# Substitutions in a helical minibinder against an Ottowia blue light sensor protein

A tyrosine on a β-strand was the landmark of this site on the blue light sensor protein from Ottowia. Around it lay the largely nonpolar face of a helix and loops rich in aspartate and glutamate. All structures and binding effects described here came from computational prediction, and none was measured.

Target sequence: MLIDYFLYTSCLPDDADASSVPAIVKQARALNASAGITGVLAFDGECFVQYVEGPPDAVQKLAAALARDTRHTRFKLHTQGSIELAERRFSAWQMGYADMDVAGEDLVIPTLAGLDGDAALDYFLNHAPALDFA

Starting 64-residue minibinder: MSEEEFRELFAIFRIIFKRKLRKNGGKGAYEFFEKFLPFLRANFSDDEDFEEFRRIFEKVLEKQ

Predicted structure:
Amino acid sequence: MLIDYFLYTSCLPDDADASSVPAIVKQARALNASAGITGVLAFDGECFVQYVEGPPDAVQKLAAALARDTRHTRFKLHTQGSIELAERRFSAWQMGYADMDVAGEDLVIPTLAGLDGDAALDYFLNHAPALDFA
Amino acid sequence: MSEEEFRELFAIFRIIFKRKLRKNGGKGAYEFFEKFLPFLRANFSDDEDFEEFRRIFEKVLEKQ
């Protein structure tokens, strides 16, 4: 199937309201499920990284909305494109937590933010299994 | 609030709190907790879950 994808990093504003992250996640679960978008949003308590994949029109609309969203800052798009996949890389849209207290090869968002293009995507895909999804 | 929604809210709070503690010490983490507490209380479905969260927070402060 032909899908579009993108990977970005961003950070929570210093003055963010206490409810901003829960509200973002609740809205994303509902909208992404209805749009056929799968992927992972990871949060380390300060910054986000998100990979999404799905129907080209839905992914393009989401990318534009995220770039304009004032609920995060320092938005940086690391890679985007279209790809033919036999199956999705992720079966659902999930929220994960990058908790540095977890042993092993943790996903370190500042490290990913310093990578470009396919290197950033490769880093994300290799470290996503270490995220706390619960 | 459903239990799923509560668990997600707790996970978000917990990782922000841990980040603040590492970055800003107990004082910064406490300031965040004070601002977030009314929101958590408004959304708890069970006083036991709230008290468990509160105990975790207090143990972290004792190590300052």

The binder had three helices and laid the first across the site. Its L9, A11, I12, I15 and I16 covered a surface that included target V21, P22, F43 and Y97, while its R14, K18, R22 and K23 formed salt bridges among target E46, D99 and D101. From helix 2, binder F36 and F39 reached target A18 and S19. Each round was made on, and compared with, the best design so far, called the working design.

## Round 1: A11V/R14E

A11V/R14E in helix 1 left predicted binding essentially unchanged, and the starting design stayed. Valine rested against target Y97 as alanine had. The charge reversal removed a salt bridge to target D99, and binder K18 lost its bridge to target D101, while binder E8 gained a hydrogen bond to target Y97. Either these changes offset one another or the bridge from position 14 contributed little.

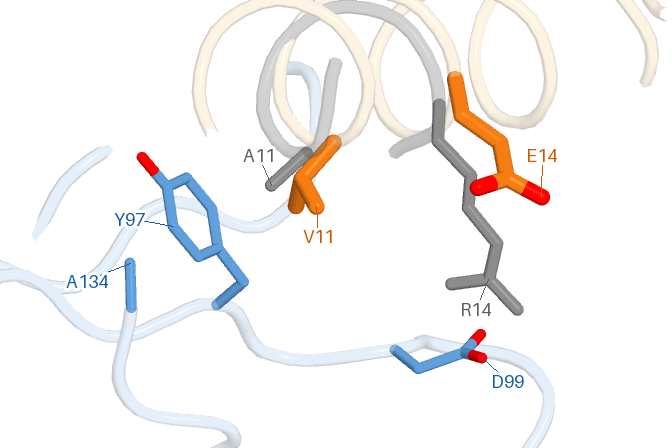
A11V/R14E near target Y97, D99 and A134, with old side chains in gray, new ones in orange and target residues in blue. The close-ups each come from a single predicted structure, whose polar contacts are dashed; a bond that most other predictions lack is treated as absent in the text.

## Round 2: E8M/I15K/I16S

E8M/I15K/I16S was predicted to be strongly deleterious and was discarded. Binder E8 had formed a salt bridge with target R29, and the two helix 1 isoleucines had covered target F43 and G45. The variant could not be placed reliably, so its contacts were unknown. Putting a charge and a small polar group on a nonpolar patch was plausibly costly, though no single substitution could be blamed.

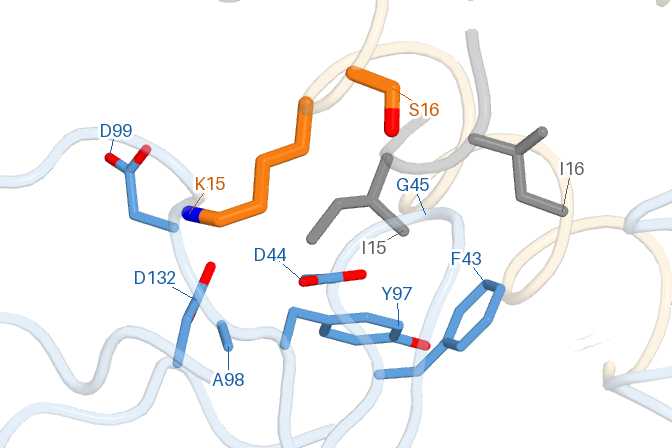
I15K and I16S with target residues including F43, G45, Y97 and D99.

## Round 3: F39E

F39E improved predicted binding and entered the working design. The helix 2 phenylalanine had leaned on target S19, whereas glutamate hydrogen-bonded to the backbone of target A18, despite the nearby negative charge of target D17. Binder F13 also gained contact with target A18, and binder N43 a hydrogen bond to target S19. The first turn of a helix exposes backbone amides, which may explain why a polar side chain suited this spot.

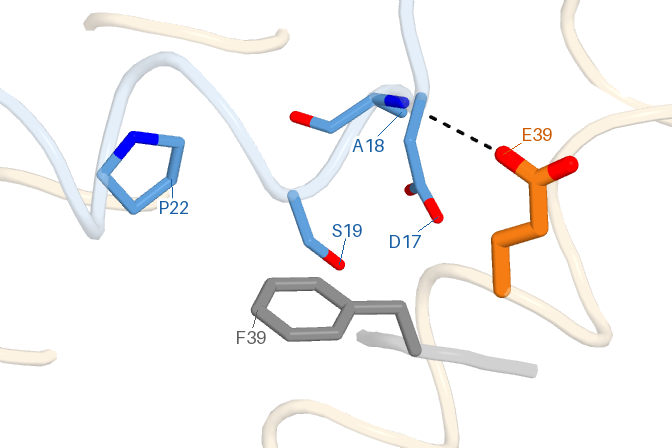
F39E beside target D17, A18, S19 and P22.

## Round 4: F53M

Predicted binding was reduced by F53M, which was not kept. Neither side chain at this helix 3 position made lasting contact with the target, yet the hydrogen bonds from binder E39 and N43 disappeared. A change in the binder's internal packing may have shifted helix 2 in this background.

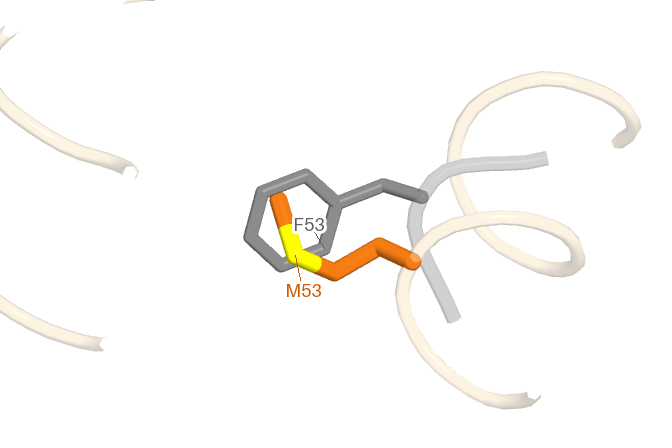
F53M, with the old binder laid onto the new pose and no target residue close enough to draw.

## Round 5: E5D/Y30F

The pair E5D/Y30F was predicted to be deleterious and was dropped. In helix 1, E5 had grazed target K26, and the shorter aspartate did not hold that contact. Position 30 in helix 2 stayed off the interface. Binder F32 gained contact with target A18, while binder N43 lost its hydrogen bond to target S19. These small changes offered no clear explanation.

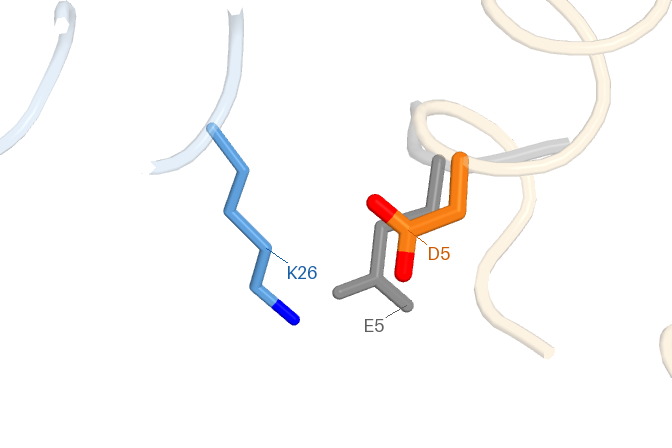
E5D next to target K26.

## Round 6: R7K/E39K

With R7K/E39K, predicted binding was about the same, so the working design stood. Binder position 7 engaged the target in neither form. At position 39, lysine traded the hydrogen bond to the target A18 backbone for a salt bridge with target D17, and the contacts from binder F13 and N43 lapsed. This edge of the site apparently accepted a long polar side chain of either charge, each finding its own partner.

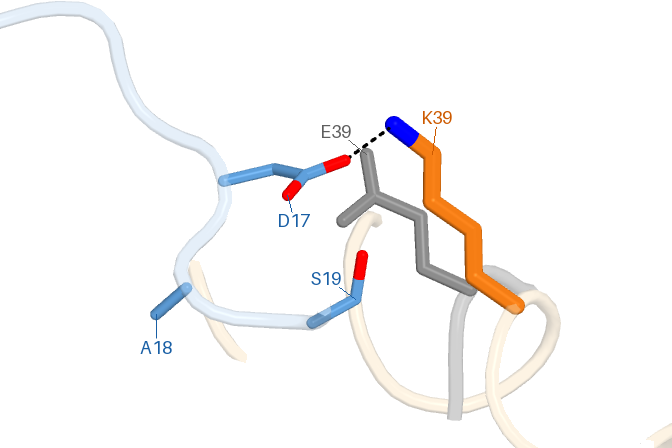
E39K beside target D17, A18 and S19.

## Round 7: I12V/R14K

I12V/R14K reduced predicted binding and was set aside. Valine kept the isoleucine's contacts with target V21, P22 and Y97 and added target A18, while lysine lost the arginine's marginal touch on target D99. Contacts shifted elsewhere too: binder E5 gained a salt bridge to target K26, but binder F13 left target A18 and binder E39 lost its hydrogen bond. Since position 14 had tolerated glutamate, the smaller side chain at 12 was the likelier cause, although it was not tested alone.

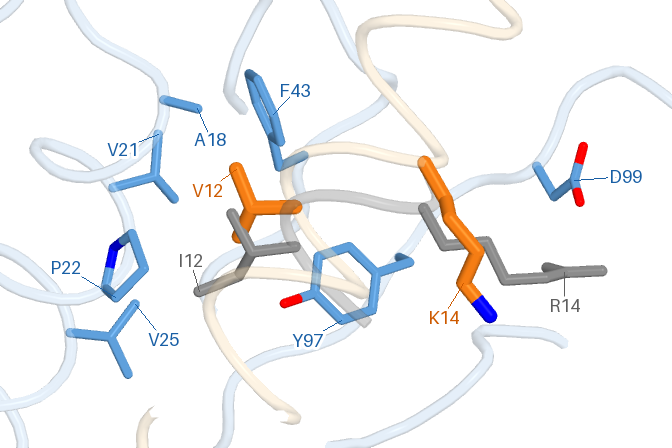
I12V/R14K with target residues including V21, P22, Y97 and D99.

## Round 8: A11M

A11M was predicted to be neutral and was not carried forward. Methionine lay against target Y97 just as alanine had, and binder N43 added a contact with target S19. As with valine earlier, extra bulk beside the tyrosine seemed to fit without offering an advantage.

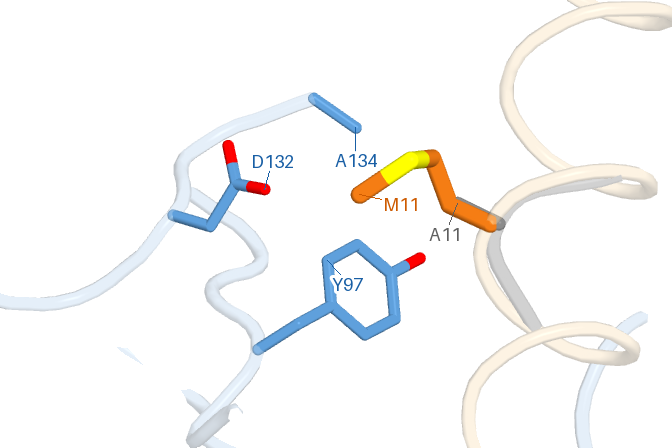
A11M near target Y97, D132 and A134.

## Round 9: I12M/R22F/K23H

Predicted binding was sharply reduced by I12M/R22F/K23H, and the working design was retained. No dependable model of the complex emerged. Previously, binder I12 had sat among target V21, P22 and Y97, binder R22 had engaged the target's M100 backbone and D101 carboxylate, and binder K23 had paired with target E46. Phenylalanine and a mostly uncharged histidine would be poor partners for acidic loops, but their effect could not be separated from the change of shape at position 12.

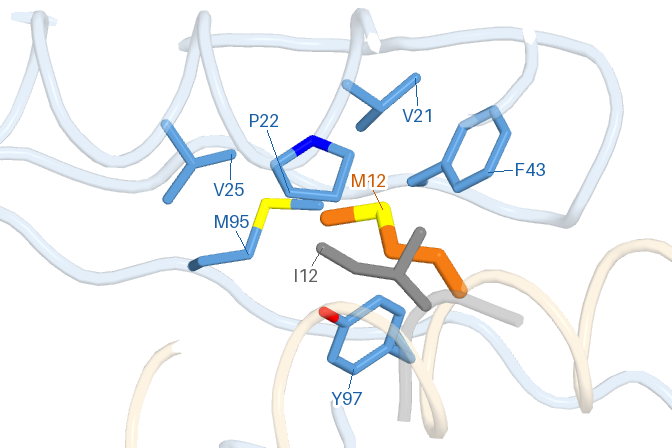
I12M among target V21, P22, V25, F43, M95 and Y97.

## Round 10: L9H

L9H was predicted to be deleterious, so leucine stayed. Histidine still met target P22 from helix 1, and binder E5 gained a salt bridge to target K26, but binder F13 and N43 lost their contacts with target A18 and S19. A rigid, polar imidazole may have fitted the proline ring poorly and disturbed its neighbours.

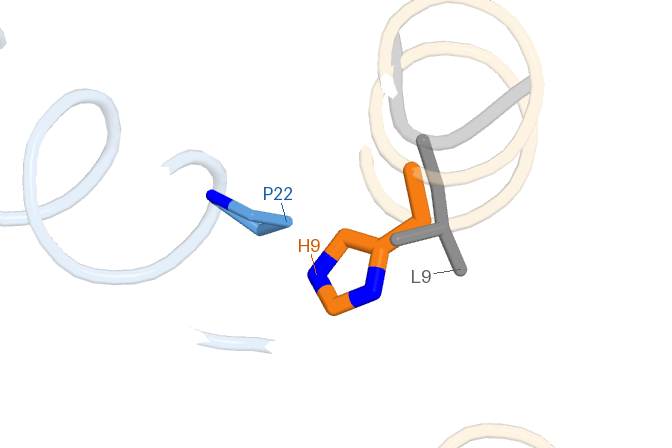
L9H against target P22.

## Round 11: E8L/F13I/K18A

Together, the helix 1 substitutions E8L/F13I/K18A reduced predicted binding and were not adopted. Leucine touched target P22 and V25 but could not replace the salt bridge to target R29. Isoleucine lost the phenylalanine's contact with target A18, and removing the lysine abolished bridges to target D99 and D101. Binder I12 also slipped off target Y97. New contacts, including a bridge from binder E4 to target R29, apparently did not make up for the combined losses.

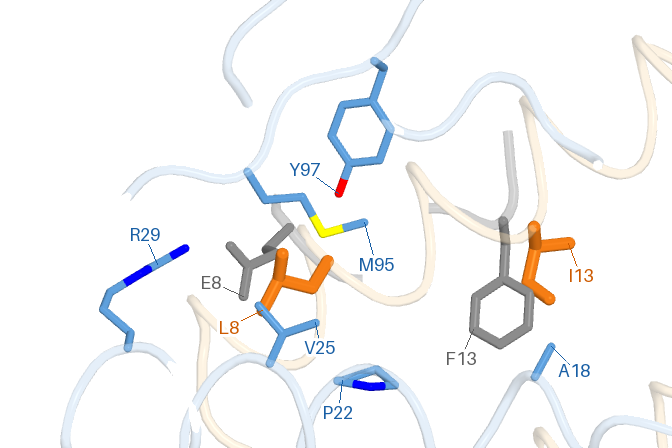
E8L and F13I with target residues including A18, P22, V25 and R29.

## Round 12: I15L/L40I

I15L/L40I was predicted to be beneficial, and both substitutions joined the working design. At position 15, leucine kept contact with target D44 and Y97, gave up target F43, G45 and A98, and reached target D99. In helix 2, I40 brushed target A18 and S19, where leucine had made no consistent contact. Binder I16 moved from target G45 to target A18 and V21, and binder R19 gained a hydrogen bond to the target D44 backbone. Both swaps changed branching while preserving size, which suggested a better fit of shapes, with the credit belonging to the pair.

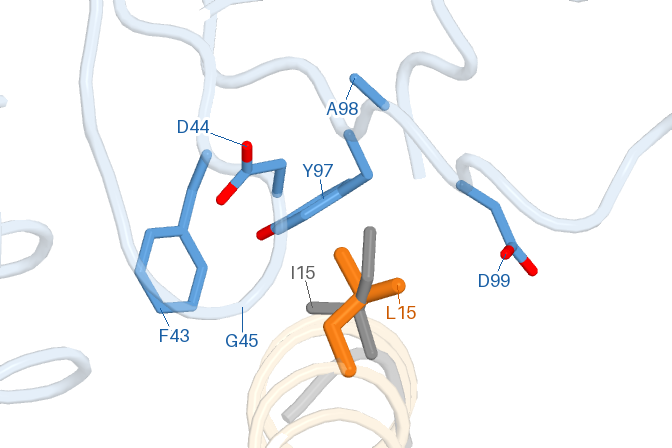
I15L among target F43, D44, G45, Y97, A98 and D99.

## Round 13: A29P/Y30F/F53M

Predicted binding improved with A29P/Y30F/F53M, and all three were carried forward. None of these positions in helices 2 and 3 engaged the target before or after. The only interface change was the loss of the hydrogen bond from binder N43 to target S19, so the contacts did not explain the gain. F53M alone and Y30F with E5D had both been unfavorable, which hinted that their effects depended on the rest of the binder.

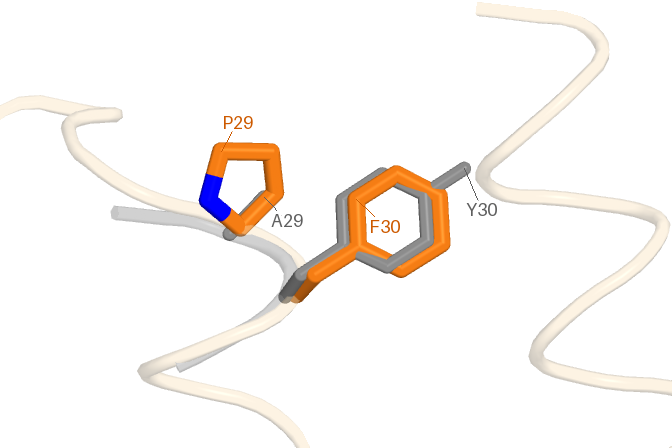
A29P and Y30F, with no target residue near enough to be shown.

## Round 14: L9T/R19V/E48K

L9T/R19V/E48K left predicted binding unchanged and was not kept. Threonine preserved the contact with target P22, and position 48 in helix 3 remained off the interface. Valine stayed against target G45 and E46 but lost the arginine's salt bridges to target D44 and E46, along with its backbone hydrogen bond and contact with target M100. Gains elsewhere, including binder E5 pairing with target K26 and binder I12 reaching target M95, may have compensated, or the arginine may have mattered less than its contacts implied.

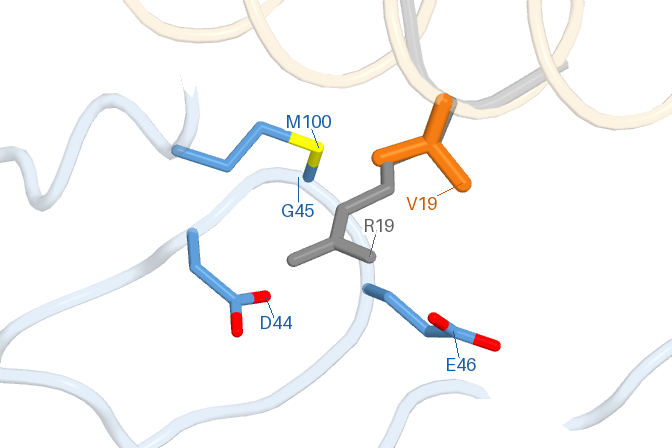
R19V beside target D44, G45, E46 and M100.

## Round 15: K20R/D46E

K20R/D46E improved predicted binding and became part of the working design. In helix 1, lysine had only skimmed target A16, whereas arginine hydrogen-bonded to its backbone. Binder position 46, in a loop, had no persistent target contact with either acid. The longer reach and additional donors of arginine offered a reasonable explanation, though the two substitutions were not tested separately.

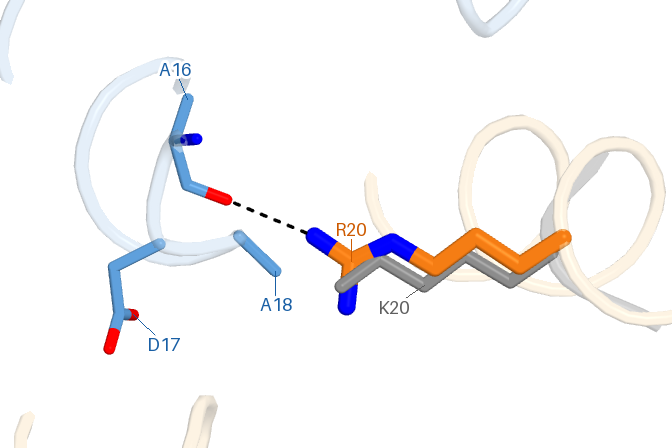
K20R near target A16, D17 and A18.

## Round 16: A11M/R19V

The combination A11M/R19V was predicted to be neutral, leaving the working design as it was. Methionine kept contact with target Y97 and extended to target D132. Valine again held on to target G45 and E46 while giving up the arginine's polar interactions. Exposed salt bridges often yield little once the cost of displacing water is paid, which may have been the case here.

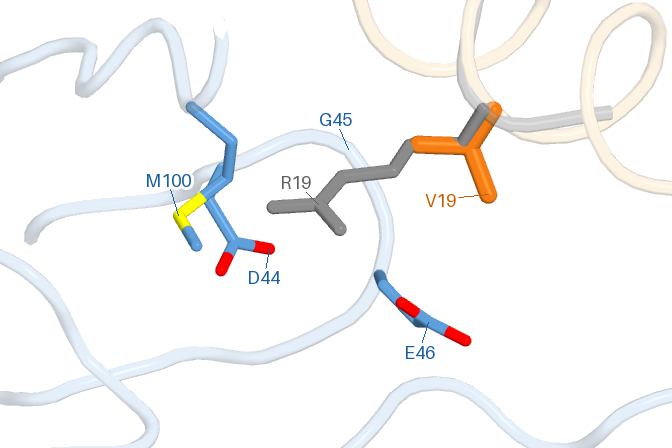
R19V with target D44, G45, E46 and M100.

## Round 17: A11M

On its own, A11M left predicted binding unchanged, and alanine was retained. Methionine again added target D132 to the existing contact with target Y97. This made it unlikely that a gain at binder position 11 had hidden a substantial loss from R19V in the previous round.

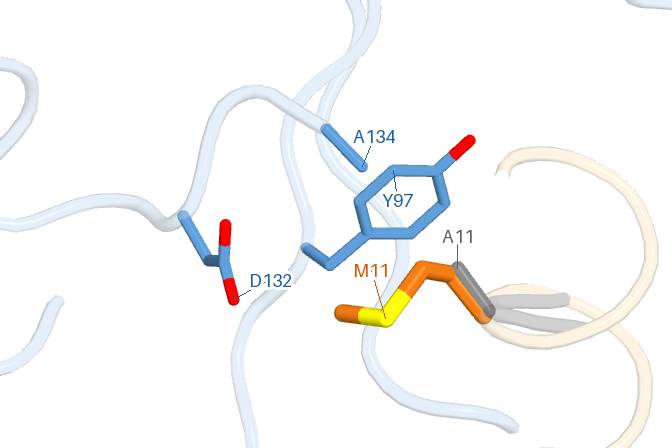
A11M beside target Y97, D132 and A134.

## Round 18: L9H/A11M/G25P

L9H/A11M/G25P was predicted to be deleterious and was discarded. Binder positions 9 and 11 still touched target P22 and Y97, respectively, and loop position 25 stayed clear of the target. Histidine was the natural suspect, since L9H alone had been unfavorable and A11M neutral, but replacing a flexible glycine with proline could also have strained the loop.

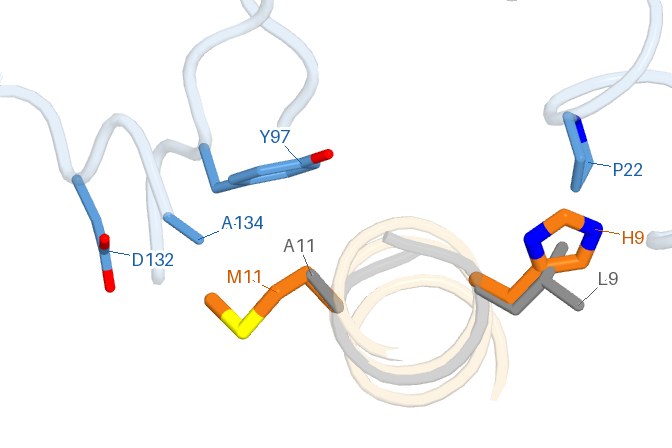
A11M and L9H with target P22, Y97, D132 and A134.

## The final design: I15L/K20R/A29P/Y30F/F39E/L40I/D46E/F53M

The working design from round 15 was the best overall. Its predicted binding was greatly improved over the start, and its interface was modelled with confidence.

Final sequence: MSEEEFRELFAIFRLIFKRRLRKNGGKGPFEFFEKFLPEIRANFSEDEDFEEMRRIFEKVLEKQ

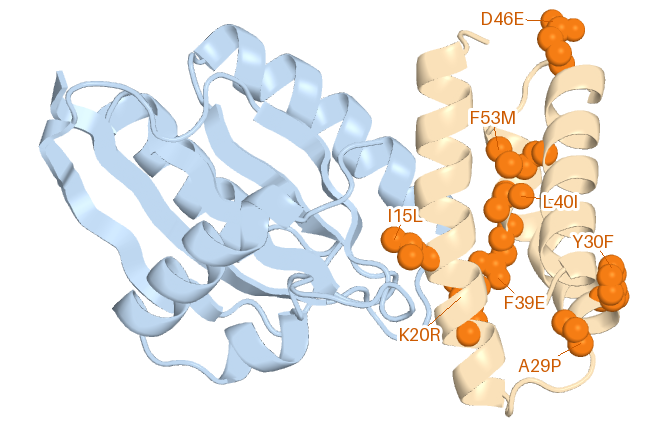
The whole final complex, with the target in pale blue, the binder in pale orange and side chains that differ from the start as orange spheres.

## What this target wanted from a binder

The predictions favored a nonpolar stripe on binder helix 1, made of L9, I12, F13, L15 and I16, covering target A18, V21, P22, F43 and Y97. Shape appeared to matter: the best design had isoleucine at 12 and leucine at 15, the latter introduced together with I40. Around this stripe, it paired binder E8 with target R29, and binder K18, R22 and K23 with the acidic loops bearing target D99, D101 and E46. Support for those pairings came only from combined substitutions.

Near target A16 to S19, the predictions favored long polar side chains. Glutamate was preferred to phenylalanine at binder position 39, with lysine doing about as well, and arginine at binder position 20, introduced with D46E, reached the target backbone. Binder positions 11, 14 and 19 tolerated the changes seen in neutral rounds, while substitutions away from the interface, such as F53M, seemed to depend on context.

The predictions argued against histidine at binder position 9, against combinations that put charged or small polar residues at 15 and 16, and against those that reshaped I12 or stripped the positive charges from 18, 22 and 23.